Biochemist: A phenylalanine sits exposed on a helix of our target, close to a run of lysines. What are we looking at?

Structural biologist: The UPF0102 protein GCWU0000282_000286 from Catonella, or possibly one domain of it, paired with a 65-residue minibinder of two helices. All structures and binding effects here are model predictions, so experiments might disagree.

Biochemist: The target sequence is: MGKEKEEKAAAYLISKGYKILEKNYLRKTGEIDIIAKSADGYLTAVEVKYRSSDRFGSPFSAVTYIKQRKICKTLLFYMSEHNISPDIKSRFDVIGIYGDGRLEHLVNAFEVC

The starting binder is: PSEREKEQEEAMEELKEIHKDLLEMKNEGEKMKKKGINVEIAEKIIESADEMLKEVPKAMEAVYQ

Each step is compared with the parent sequence, the best design so far. What about E to R at position 40, where the binder's glutamate lies near the target's like-charged D87?

Structural biologist: Predicted affinity is about the same, so the parent sequence stays. R40 forms a salt bridge with D87, but an exposed ion pair may gain little over hydration.

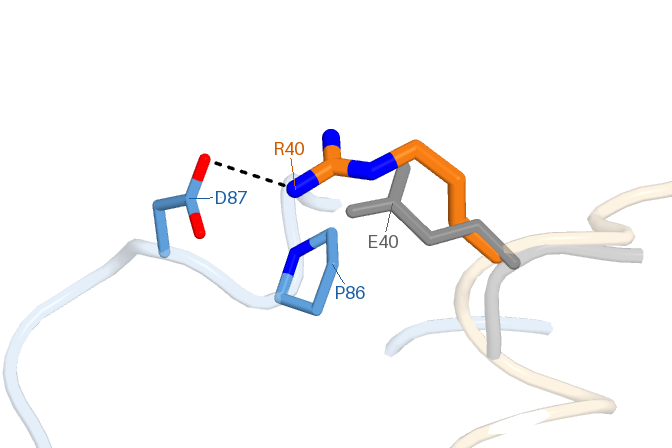
E to R at position 40 near target P86 and D87, with the old side chain gray, the new one orange and target residues blue. Throughout, dashed lines are the polar contacts of just the one model drawn; the discussion ignores those that don't recur across predictions.

Biochemist: E to V at position 14? That glutamate touches the target's V63 and pairs with its K67.

Structural biologist: Predicted affinity hardly moves. Valine keeps the V63 contact and loses the salt bridge, while binder I18 and M52 reach target I66. These changes may offset each other.

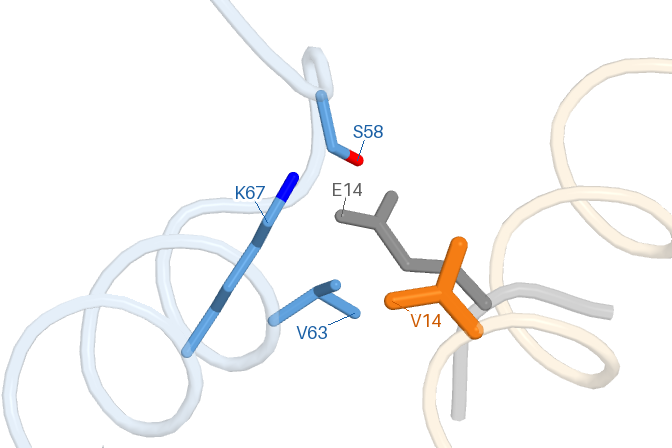
E to V at position 14, with target S58, V63 and K67.

Biochemist: R to K at position 4, which has no consistent contact with the target?

Structural biologist: Predicted affinity is lower. Lysine makes no lasting contact either, and although binder S48 gains a hydrogen bond to target K73, the contacts don't explain the drop.

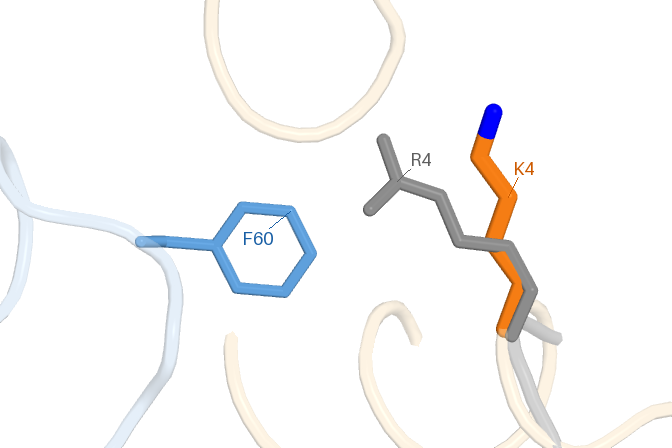
R to K at position 4, with target F60.

Biochemist: A to F at position 11? The alanine rests against target F60.

Structural biologist: That lowers predicted affinity. The ring still meets F60, but binder E7 loses target P59 and binder M32 loses target F77. The added bulk may shift the whole helix.

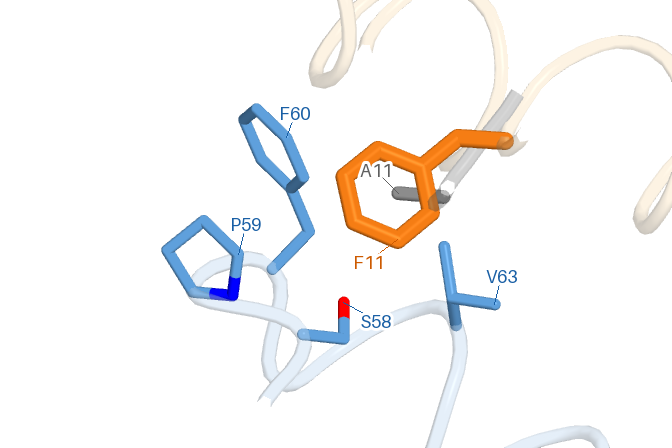
A to F at position 11, with target S58, P59, F60 and V63.

Biochemist: K to R at position 44, where the lysine only grazes target L76, P86 and D87?

Structural biologist: No real change in predicted affinity. Arginine lies against P86, hydrogen-bonds to its backbone and pairs with D87. As at position 40, pairing with D87 seems worth little.

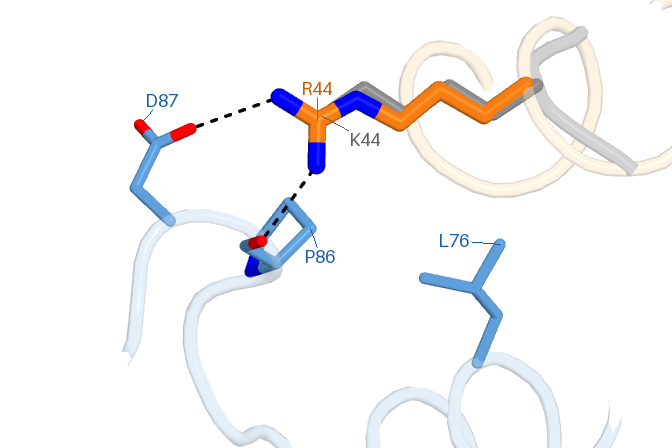
K to R at position 44, with target L76, P86 and D87.

Biochemist: V to T at position 63? The binder's valine touches target F60.

Structural biologist: Predicted affinity is much lower, and the binder's placement becomes uncertain. Threonine has nearly the same shape, so its hydroxyl may be a poor match for an aromatic face.

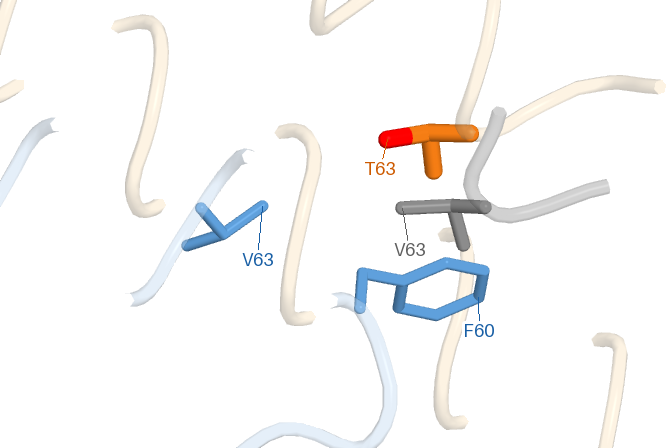
V to T at binder position 63, with target F60 and V63.

Biochemist: And V to F at position 63, against that same F60?

Structural biologist: Again far lower predicted affinity, with no reliable arrangement to inspect. Together, these mutations suggest the position needs something both nonpolar and compact.

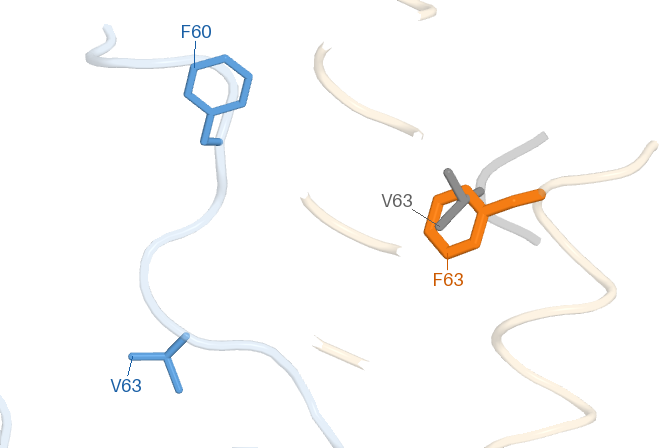
V to F at binder position 63, with target F60 and V63.

Biochemist: E to Y at position 28? The binder's glutamate touches target T29 and F77 and forms a salt bridge with target K28.

Structural biologist: Much lower predicted affinity, and the geometry is too doubtful to give contacts. Tyrosine removes the charge and adds a rigid ring, and either could be responsible.

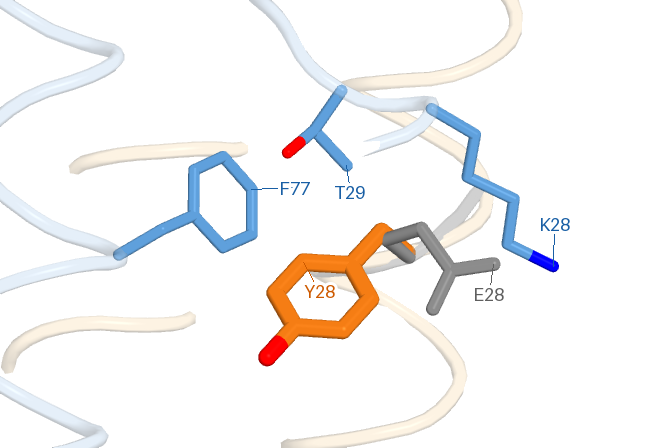
E to Y at position 28, overlaid on the parent sequence's pose, with target K28, T29 and F77.

Biochemist: M to Y at position 32, which also leans on target F77?

Structural biologist: Predicted affinity is far lower. Tyrosine only brushes F77, S80 and E81, and farther away binder M52 loses target K73 and binder A59 loses target A62. Flexible methionine probably fits around F77 in a way a ring cannot.

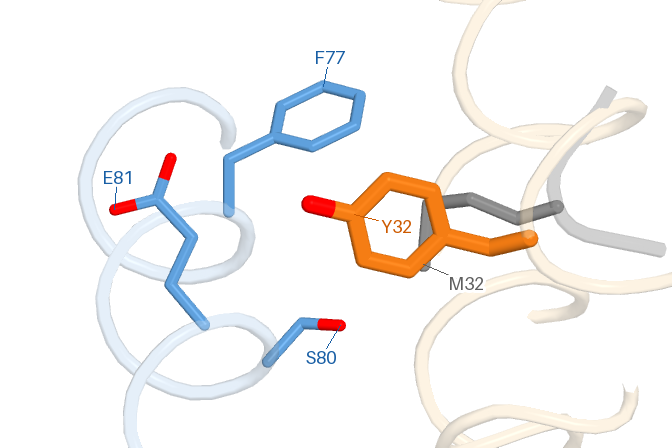
M to Y at position 32, with target F77, S80 and E81.

Biochemist: K to E at position 31? The binder's lysine sits close to another positive charge, target K28.

Structural biologist: Predicted affinity comes out much lower, and the complex is poorly defined. Charge pairing with the target would suggest the opposite, so the contacts offer no explanation. Perhaps another acid beside binder E28 unsettles the helix.

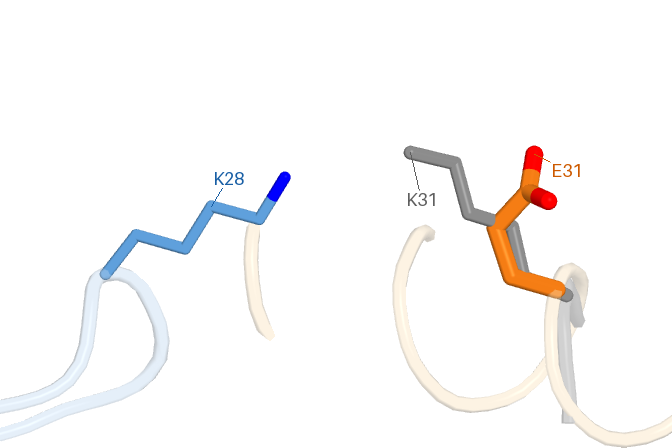
K to E at position 31, overlaid on the parent sequence's pose, with target K28.

Biochemist: I to T at position 41, which nestles against target L76, S80 and P86?

Structural biologist: Predicted affinity is essentially level. Threonine retains only L76, so the other contacts may be dispensable here. It also shares isoleucine's branching next to the backbone.

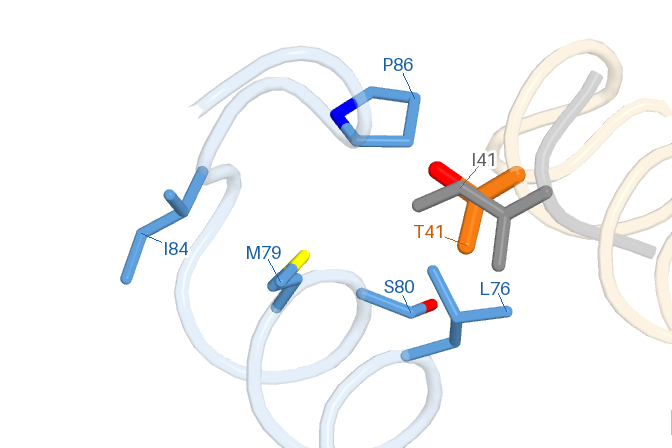
I to T at position 41, with target L76, M79, S80, I84 and P86.

Biochemist: S to W at position 48? The serine lies against target K73.

Structural biologist: That gives far lower predicted affinity and no trustworthy binding mode. Tryptophan can stack against lysine, but there is probably too little room here.

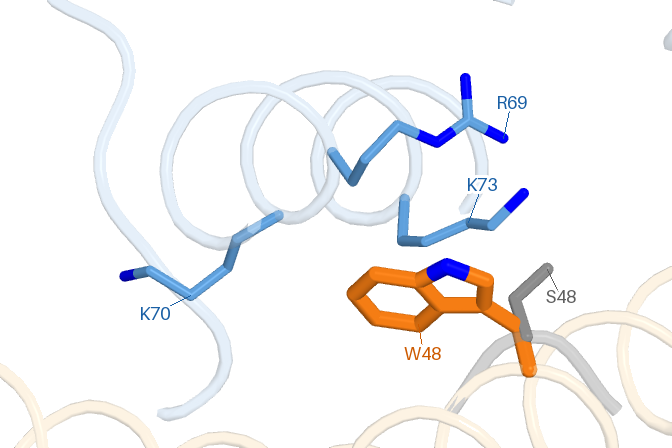
S to W at position 48, with target R69, K70 and K73.

Biochemist: I to Y at position 18, which touches target K67 and K70?

Structural biologist: Predicted affinity is much lower here too, with the docking unresolved. Isoleucine likely suits the hydrocarbon stems of those lysines, whereas the longer tyrosine may crowd them.

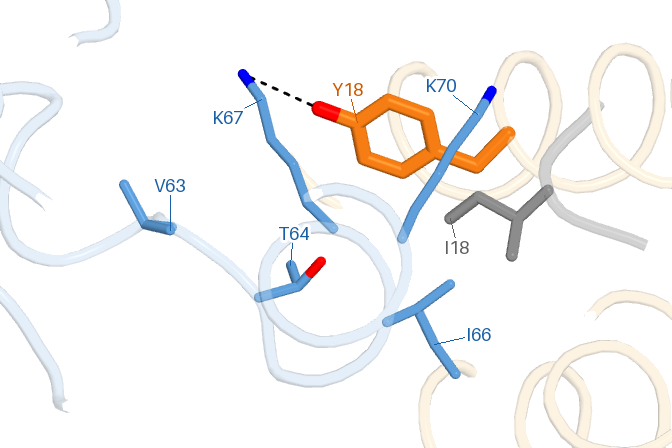
I to Y at position 18, with target V63, I66, K67 and K70.

Biochemist: Back near target D87, what about E to D at position 40?

Structural biologist: Predicted affinity is lower. Aspartate makes no persistent target contact. Since glutamate and arginine fare alike, I suspect helix stability more than charge: both generally favor helices more than aspartate does.

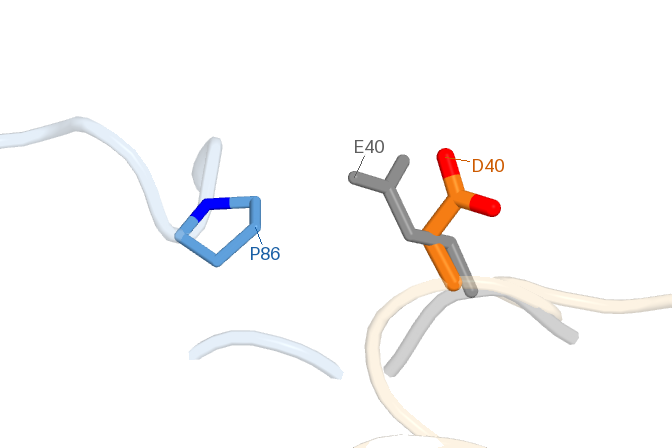
E to D at position 40, with target P86.

Biochemist: D to L at position 21? The aspartate lies along target K70 and forms a salt bridge with it.

Structural biologist: The result is far lower predicted affinity, and the binder's position is in doubt. Leucine may leave K70 without a charged partner while other binder residues shield it from water.

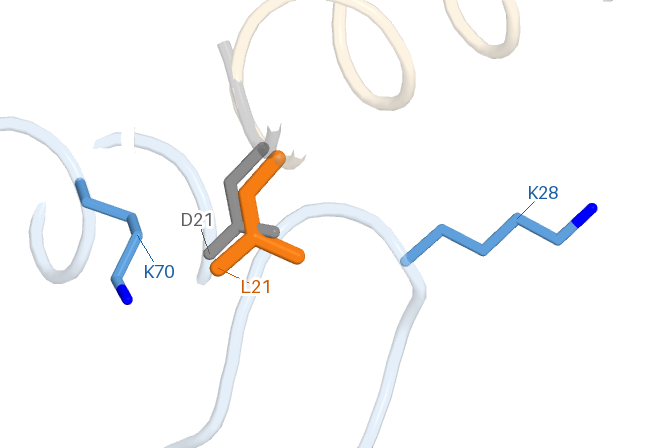
D to L at position 21, with target K28 and K70.

Biochemist: E to R at position 24, which touches and pairs with target K28?

Structural biologist: Predicted affinity is about unchanged. Arginine only skims K28 and T29. The lost bridge may matter little because binder E28 is also available to K28.

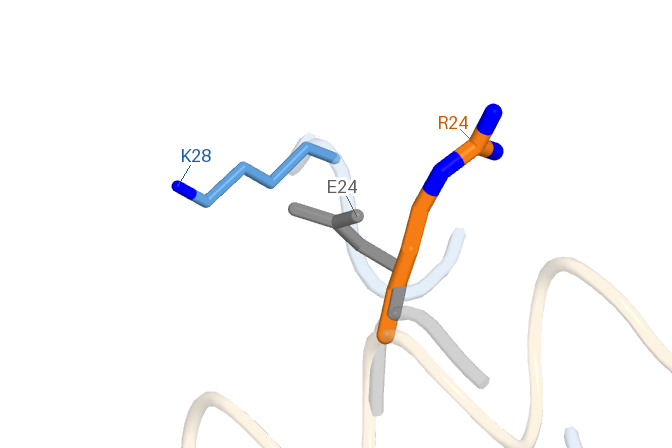
E to R at position 24, with target K28.

Biochemist: A to I at position 59? The alanine touches target A62.

Structural biologist: Predicted affinity is higher, and this becomes the parent sequence. Isoleucine keeps A62 and reaches I66, plausibly filling spare room over a nonpolar patch. Binder M52 also meets I66, while binder E55 leaves it and pairs with target R69. The bridge from binder E24 to target K28 drops out.

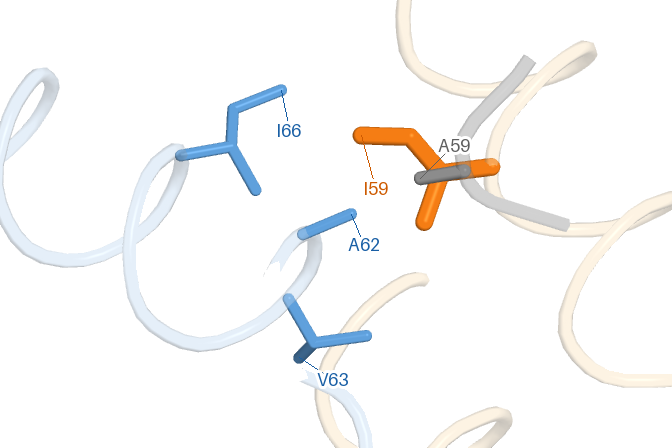
A to I at position 59, with target A62, V63 and I66.

Biochemist: With I59 in place, N to S at position 38? This loop residue touches target S80 and hydrogen-bonds to it.

Structural biologist: Higher predicted affinity, so S38 joins the parent sequence. Serine makes the same contacts, which leaves the gain unexplained. Its smaller side chain might suit the turn between the helices.

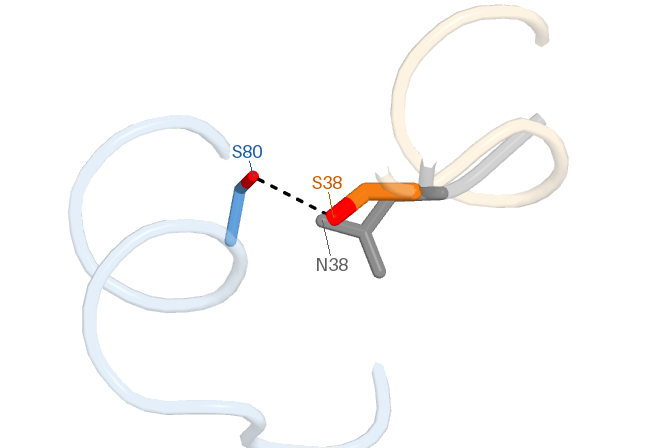
N to S at position 38, with target S80.

Biochemist: I to L at position 41, where isoleucine now contacts target L76, M79, S80 and P86?

Structural biologist: Predicted affinity is lower, so isoleucine stays. Leucine holds only L76, binder S38 loses its hydrogen bond to S80, and binder M32 loses F77. Threonine was tolerated in the earlier parent sequence, so branching near the backbone may matter more than greasiness.

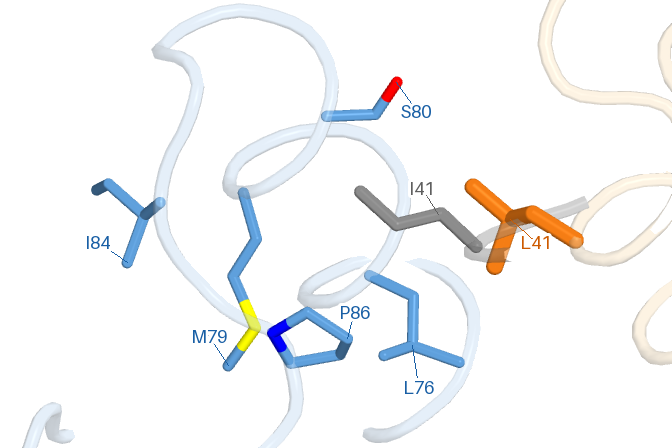
I to L at position 41, with target L76, M79, S80, I84 and P86.

Biochemist: Which design is best overall?

Structural biologist: The one carrying A to I at position 59 and N to S at position 38. Its predicted affinity is much higher than the starting binder's, and its interface is modelled with confidence: PSEREKEQEEAMEELKEIHKDLLEMKNEGEKMKKKGISVEIAEKIIESADEMLKEVPKIMEAVYQ

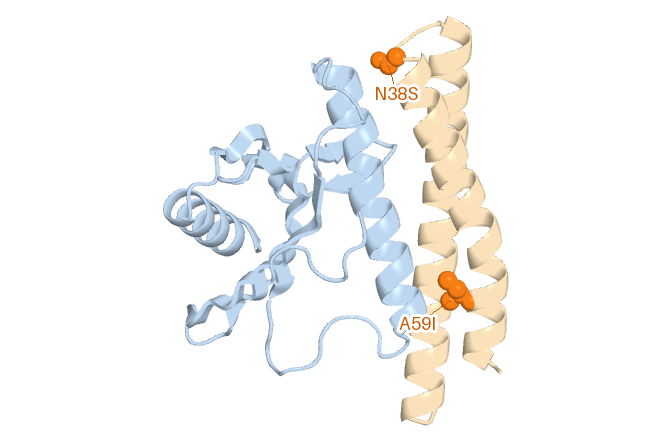
The final complex, with the target pale blue, the binder pale orange and the side chains that differ from the start as orange spheres.

Biochemist: So what does this target want from a binder?

Structural biologist: The predictions favor closely fitted nonpolar side chains: binder A11 and V63 at target F60, I59 over A62 and I66, I18 along K67 and K70, and flexible M32 at F77. Binder M25, I45 and M52 also line the interface, though they are untested. Beside target L76 and S80, the predictions favor a beta-branched residue at position 41 and serine at 38, with small S48 facing K73.

They also favor keeping binder D21 against target K70, along with binder E28, K31 and R4, the last two for unclear reasons. Charges at 14 and 24 look negotiable, and salt bridges to target D87 bring no clear predicted gain. Avoid aromatic rings at binder positions 11, 18, 28, 32, 48 and 63, as well as threonine at 63, aspartate at 40 and leucine at 41.